The binder covered a surface of a bacterial NlpC/P60 family protein where several strands lie beside a helix and its adjoining loop. It was an 81-residue minibinder that met this surface mainly through its second and fourth helices.

Target sequence: MTAARSGVGGEYKWGSAEFKSWDASGLVAWVYQDQGVQVPRTAPWTVGTRTESPQPGDLVAQDWNPDRNRWEHVGVYVGQGRMVSAVNESTGTREHPVTQTGSDPVYFDILGGQ

Starting binder sequence: MSEEEVKEMMREEGFDPDEPAAQIILNLMLSMFEERPATEEDRRDFDNVIRYLARLLREEGASDSQIILEFIRFLARKLAQ

Structure prediction before any mutation:
């Protein structure tokens, strides 16, 4: 039961080998579940309403994959064209421009404008 | 801001920089200032939020996810200035 030491940096050690795309949806689930909204880990946008006027707190979905009928990257919008997301295992969780992690972002209102 | 500057700020406010949430917040702060230097207002704002987060963790038993959520809310407010 010494798994606690596997978290040498919060962003790097979140469960190692299974987590690149899962870490992005995991961050999103963390954010919304503390607000009382349970989101599906594989399709968190399904509980939200698409919006063309994104607000801080909205979900950002990127990298549409038509073969899997889903977006492959998600994060939380923080305004001014910027978001927070778990980018990848080596980079970790970052605050960054929406354009850094994909093109053609789609936004979903999850929390009702809070 | 450098990594050591952020860690020093955390230590001064009683927020252990080795905490998992602190490591995520550290990375978020570093990424915000890759393209521009932090102003004195930035430093004051981050110092204040770190002190608040340390209190939440220490005195109210906040979870790591609650700490990260509160920091994300702070980022949204700061960017809206």
């Amino acid at each position: 039961m010494t798994a606690a030491r596997s978290g040498v940096g919060g962003e790097y050690k979140w469960g190692s080998a299974e987590f690149k795309s899962w870490d992005a949806s995991g961050l999103v689930a963390w954010v919304y579940q503390d607000q009382g909204v349970q989101v599906p880990r594989t399709a968190p946008w399904t509980v939200g309403t698409r919006t063309e006027s994104p607000q801080p707190g909205d979900l950002v979905a990127q990298d549409w994959n038509p073969d899997r009928n889903r977006w492959e990257h998600v994060g939380v919008y923080v305004g001014q064209g910027r978001m927070v997301s778990a980018v990848n295992e080596s980079t970790g969780t970052r605050e960054h421009p929406v354009t850094q992690t994909g093109s053609d972002p789609v936004y979903f209102d999850i929390l009702g404008g809070q | 801001m450098s990594e050591e500057e952020v860690k020093e700020m955390m230590r001064e406010e009683g927020f252990d920089p080795d905490e998992p949430a602190a490591q995520i917040i550290l990375n978020l702060m570093l990424s915000m200032f890759e393209e521009r230097p932090a102003t004195e207002e930035d430093r004051r704002d981050f110092d204040n939020v770190i002190r608040y987060l340390a209190r939440l963790l220490r005195e109210e038993g906040a979870s790591d996810s609650q700490i990260i959520l509160e920091f994300i809310r702070f980022l949204a407010r700061k960017l809206a200035q």

All structures and binding outcomes described here were computed, and none was measured. Each mutant was made from, and compared with, the best design so far, called the reference. Mutations always refer to the binder.

## Mutant 1: M32Q/I72D

M32Q/I72D was a poorer predicted binder than the starting design. M32 had rested against target E95 and I72 against target V84, but the mutant could not be placed reliably. Burying aspartate against valine was probably costly, although the two mutations were not separated.

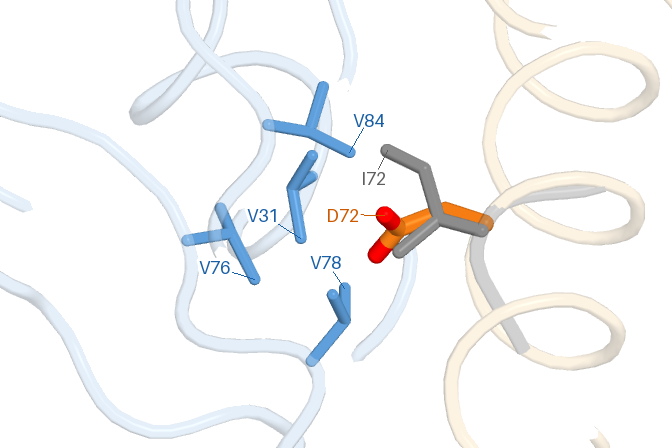
I72D laid onto the reference pose near target V31, V76, V78 and V84, with the old side chain gray, the new one orange and target residues blue. Each close-up shows one of several predicted models, with close polar atoms joined by dashes; the description keeps to bonds found in a majority of the models.

## Mutant 2: R73Q

R73Q left predicted binding essentially unchanged. The hydrogen bond from R73 to target Q35 disappeared, while binder L69 gained contact with target V31. That hydrogen bond appeared dispensable, and the reference was retained.

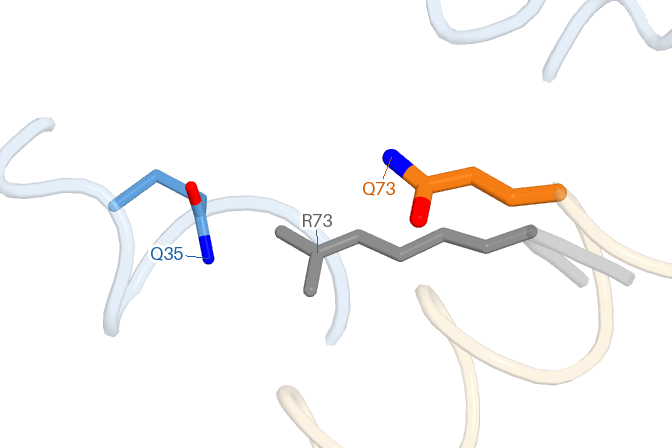
R73Q beside target Q35.

## Mutant 3: R73K/L79K

R73K/L79K was about level with the reference by the score and was not kept. K73 only grazed target Q35. K79 preserved the leucine's packing against target V78, Q80 and R82, adding a backbone hydrogen bond to Q80 and a salt bridge to E95. Repulsion from the nearby R82 may have offset these gains.

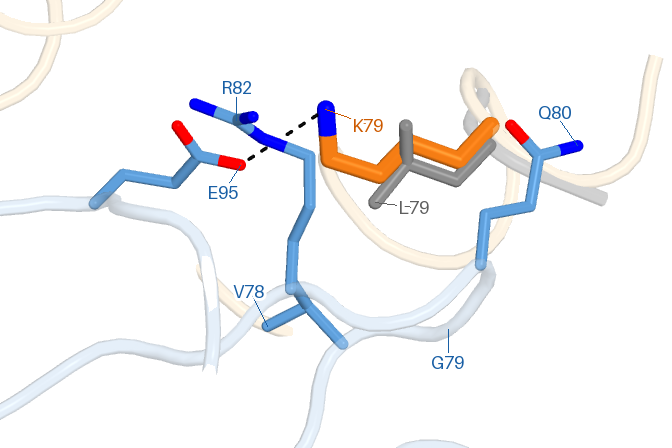
L79K among target V78, Q80, R82 and E95.

## Mutant 4: S31E/A76I

S31E/A76I was predicted to weaken binding. S31 had lain against target R94 and hydrogen-bonded to the E95 backbone, and A76 had fitted against target P56 and V78. The mutant's binding mode was uncertain. Either larger side chain could have crowded a close approach.

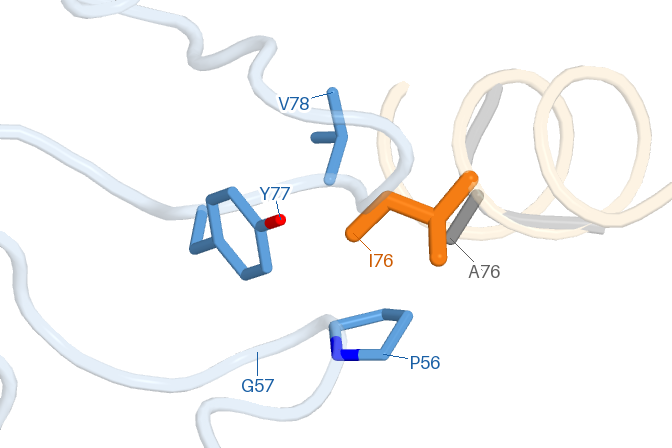
A76I laid onto the reference pose near target P56, G57, Y77 and V78.

## Mutant 5: S31W

S31W was inferior by the score, and no dependable complex emerged. Tryptophan removed the hydroxyl suited to bonding with the target E95 backbone and added a large ring beside target R94, suggesting that this site favored a small polar residue.

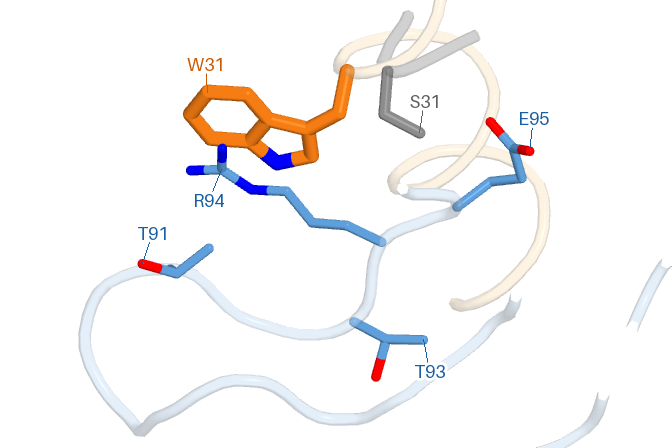
S31W near target T91, T93, R94 and E95.

## Mutant 6: S65L

S65L made a poorer predicted binder, with an unresolved placement on the target. Serine had both packed against target W30 and D34 and hydrogen-bonded to D34. Leucine's side chain cannot form that bond and probably pressed nonpolar bulk against the carboxylate.

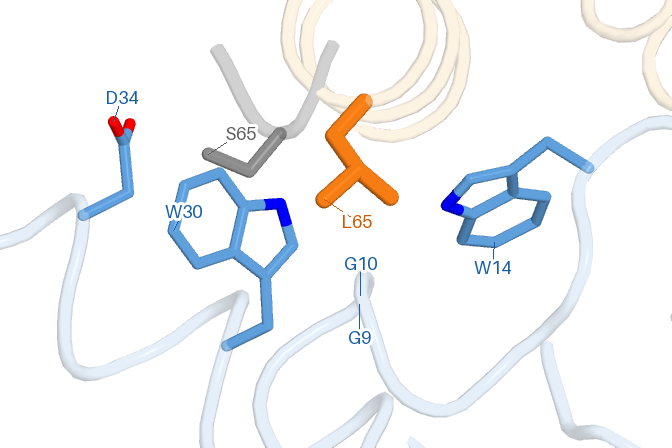
S65L near target W14, W30 and D34.

## Mutant 7: L28Y/R73E

For L28Y/R73E, weaker binding was predicted. L28 had nestled among target V84, T93, R94 and E95, and R73 had bonded to target Q35, but the mutant had no trustworthy pose. Either an oversized ring at 28 or the charge reversal at 73 could have been responsible.

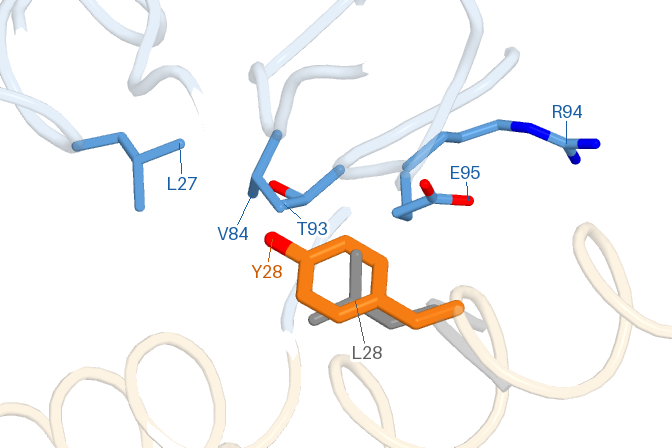
L28Y laid onto the reference pose near target V84, T93, R94 and E95.

## Mutant 8: L28H

L28H was inferior to the reference by the score and could not be positioned with confidence. The site formed by target V84 and the T93 to E95 strand apparently suited an aliphatic side chain better than a flat, polar ring, consistent with the tyrosine mutant.

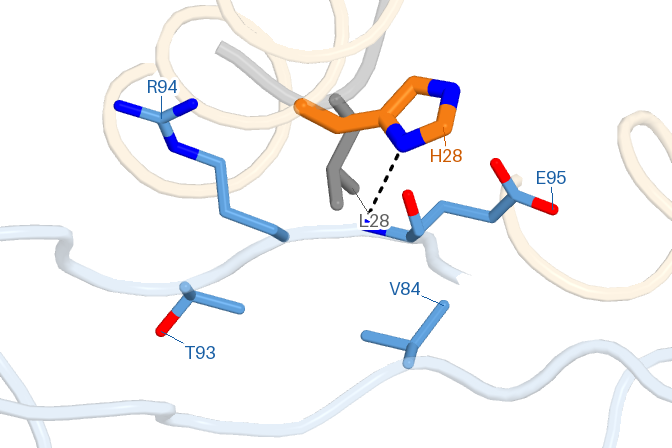
L28H facing target V84, T93, R94 and E95.

## Mutant 9: I24K/A76N

I24K/A76N was predicted to weaken binding. I24 had only brushed target G10, W30 and T93, while A76 sat against target P56 and V78. Both mutations brought polar groups toward largely nonpolar surfaces, but with no reliable complex, neither could be singled out.

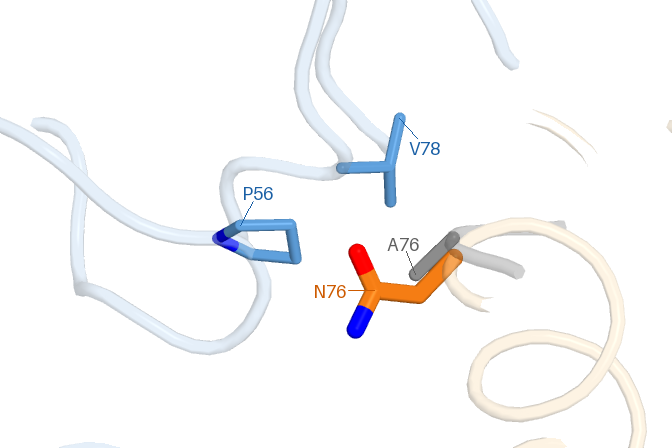
A76N laid onto the reference pose near target P56 and V78.

## Mutant 10: R73T

R73T gave a poorer predicted binder whose pose was uncertain. Losing the bond to target Q35 did not explain this, since glutamine had lost it without penalty. Threonine, being β-branched and less favorable in helices, may instead have disturbed the binder's fourth helix.

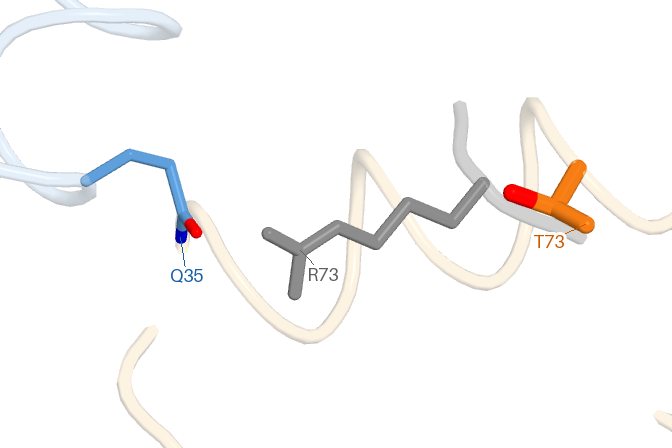
R73T beside target Q35.

## Mutant 11: Q66M/L69I

Q66M/L69I made no clear difference to predicted binding. M66, like the glutamine, only skimmed target D34. I69 extended the leucine's contact with target Q35 to V31 and D34, but the broader packing brought no net advantage, so the starting design remained the reference.

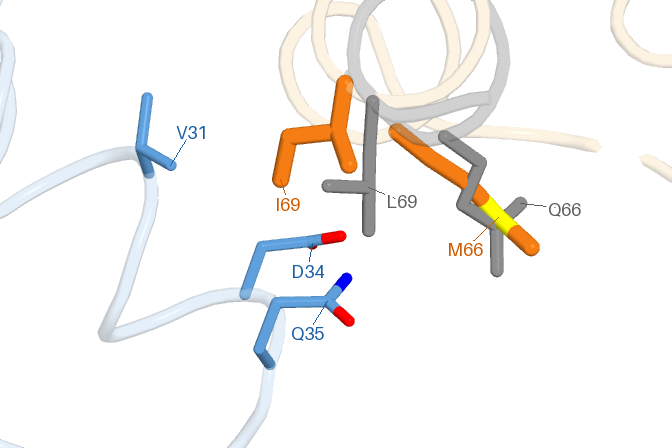
Q66M and L69I near target V31, D34 and Q35.

## Mutant 12: Q23R

Q23R was predicted to strengthen binding and became the reference. Q23 had lightly touched target V8 and G9, whereas R23 held no persistent contact. Elsewhere, binder S65 gained packing against target Q33, and binder N27 lost its hydrogen bond to the target T93 backbone. These contacts did not explain the improvement.

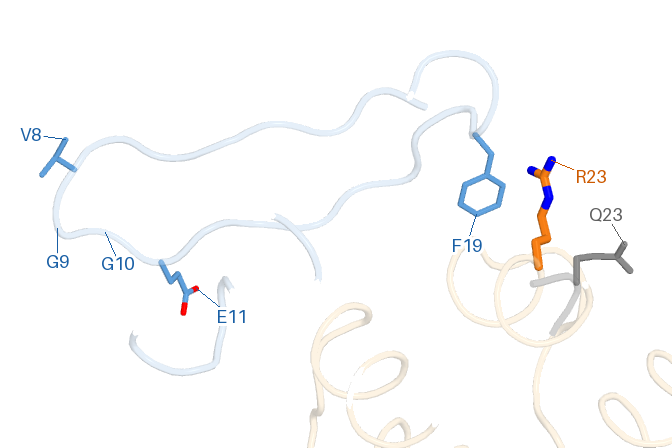
Q23R near target V8, G9, G10, E11 and F19.

## Mutant 13: L28I

L28I was superior by the score and was carried forward with Q23R. Isoleucine kept the contacts with target V84, T93 and R94 but not E95. Binder I24 now packed against T93, while binder I72 left V84. Unlike the rings tried here, isoleucine preserved leucine's size and aliphatic character, and its branching may have fitted the strands better.

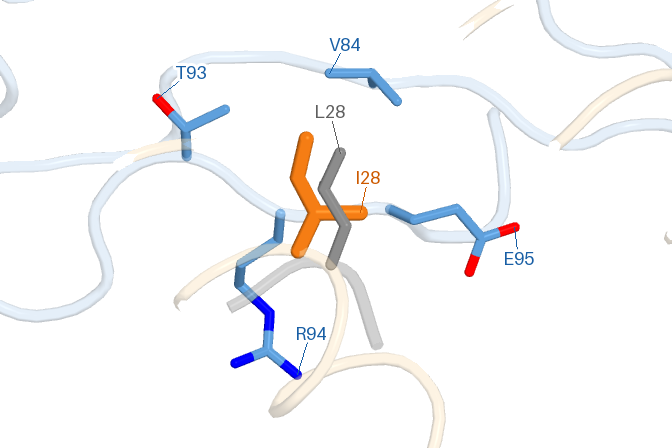
L28I against target V84, T93, R94 and E95.

## Mutant 14: Y52E

With Y52E, predicted binding stayed about the same, and the mutation was not kept. Neither residue at this third-helix position engaged the target consistently, which probably explained the tolerance. Binder L79 gained contact with target Q80 without evident benefit.

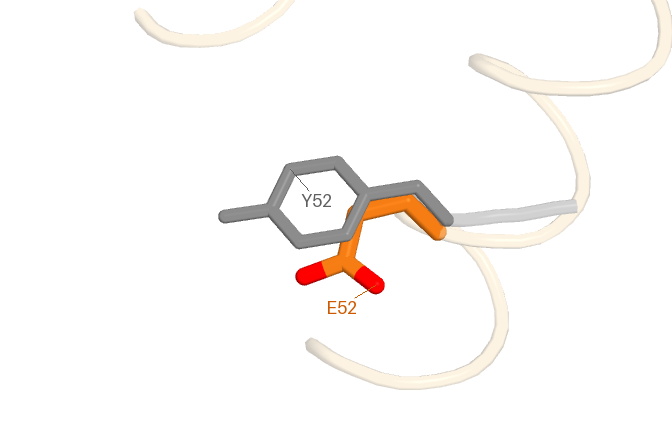
Y52E, with no target residue close enough to be drawn.

## Mutant 15: L79F

L79F was a far poorer predicted binder. Phenylalanine extended the leucine's packing on target V78 and R82 to Q80 and E95, and formed a backbone hydrogen bond to Q80. Binder I72 regained target V84, but binder I28 lost it and binder S65 lost target Q33. The rigid ring may have unsettled the wider interface in a way that flexible lysine had not.

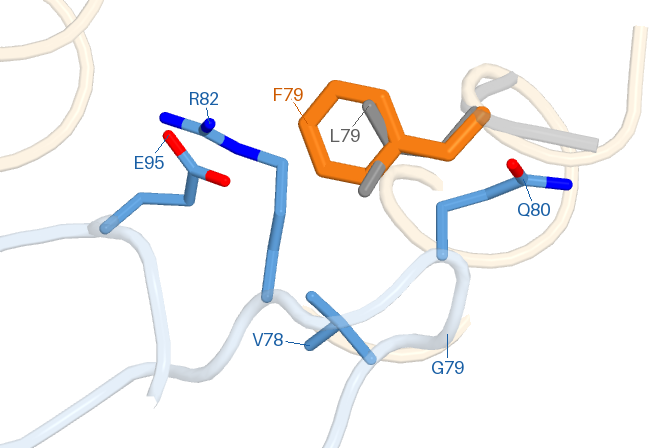
L79F among target V78, Q80, R82 and E95.

## Mutant 16: E40P

E40P was comparable to the reference by the score and was not adopted. Neither glutamate nor proline made lasting contact with the target from this third-helix position, so the lost charge probably mattered little.

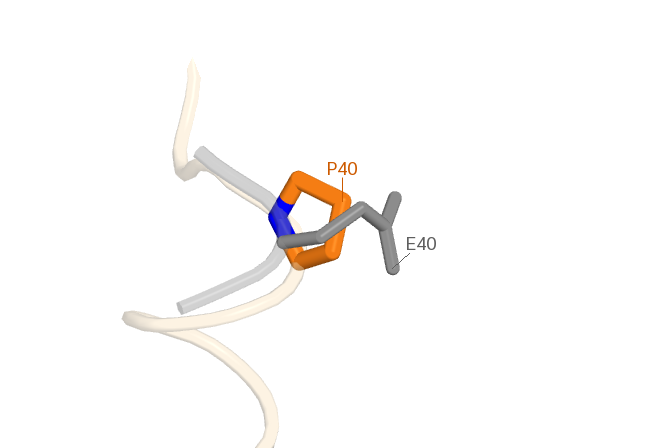
E40P, with no target residue near enough to be shown.

## Mutant 17: P20L

P20L had no appreciable effect on predicted binding. Proline had made only glancing contact with target W30, whereas leucine packed against target W14 and W30, and binder L79 picked up target Q80. The added nonpolar contact did not pay off, and proline was retained.

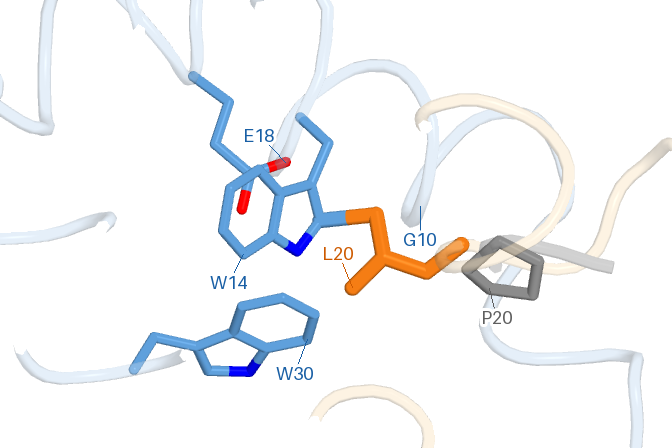
P20L near target G10, W14, E18 and W30.

## Mutant 18: I68F

I68F yielded a better predicted binder and joined Q23R/L28I in the reference. Isoleucine had packed against target W30, and phenylalanine reached V31 as well, plausibly covering this nonpolar helix face more fully. The pose shifted: binder F15, A21 and I24 gained target W14, W30 and F19, respectively, while I24 left W30 and binder S65 left target Q33.

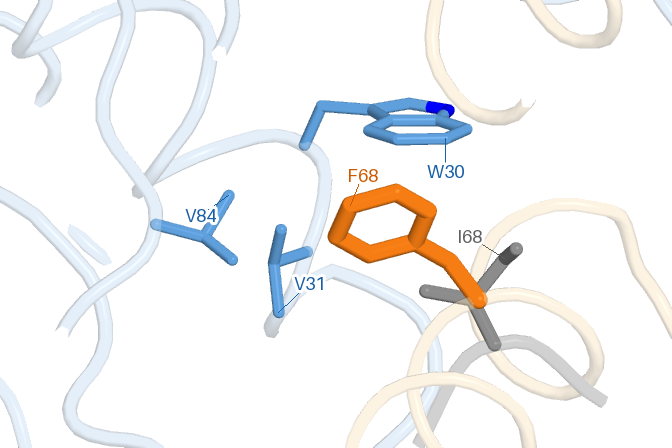
I68F near target W30, V31 and V84.

## Mutant 19: I24L/N27D

I24L/N27D was predicted to strengthen binding and was kept. L24 retained the isoleucine's packing on target F19 and T93 and added target L27 and W30. Binder D27, like the asparagine, scarcely reached T93. The pose moved again, with binder F15 and I25 leaving target W14 and binder A21 leaving W30. Fuller hydrophobic packing by L24 was a plausible cause, but neither mutation was tested alone.

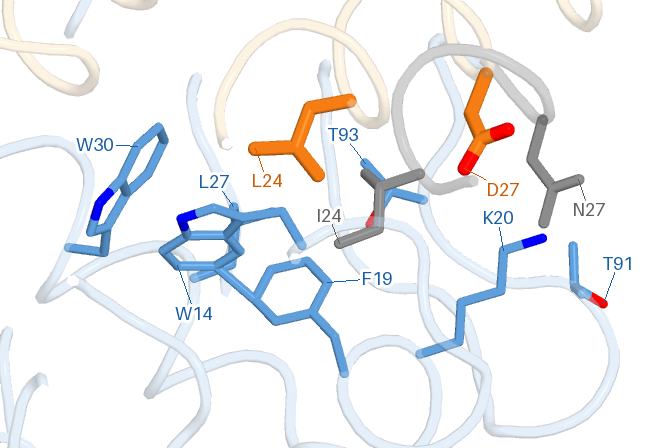
I24L and N27D near target F19, L27, W30 and T93.

## What the predictions favored

The best design carried Q23R/I24L/N27D/L28I/I68F. It was a far better predicted binder than the start, and its interface was modelled with confidence.

Final binder sequence: MSEEEVKEMMREEGFDPDEPAARLILDIMLSMFEERPATEEDRRDFDNVIRYLARLLREEGASDSQIFLEFIRFLARKLAQ

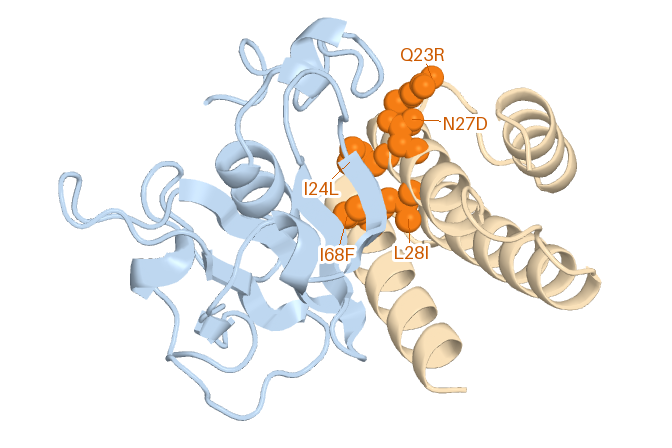
The final complex, with the target pale blue, the binder pale orange and side chains that differ from the start as orange spheres.

The predictions favored a well-fitted hydrophobic center. On the binder, this meant an aromatic residue at 68 against target W30 and V31, and aliphatic residues at 28 against target V84 and T93 and, less certainly, at 24 against target F19, L27 and W30. Binder I72, A76 and L79 continued the packing across target V84, V78, P56 and R82.

Around this center, the predictions favored small hydrogen-bonding side chains: binder S31 for the target E95 backbone and binder S65 for target D34. Binder S63 also bonded to D34, and binder E34 paired with target R94, although neither was varied. Arginine was preferred to glutamine at binder position 23 for reasons that remained unclear.

The changes to avoid were rings at binder positions 28 and 79, bulk at 31 and 65, and threonine at 73. Charge at 24 or 72 and larger residues at 76 were also suspect, though tested only in double mutants. Extra contacts alone did not ensure stronger predicted binding.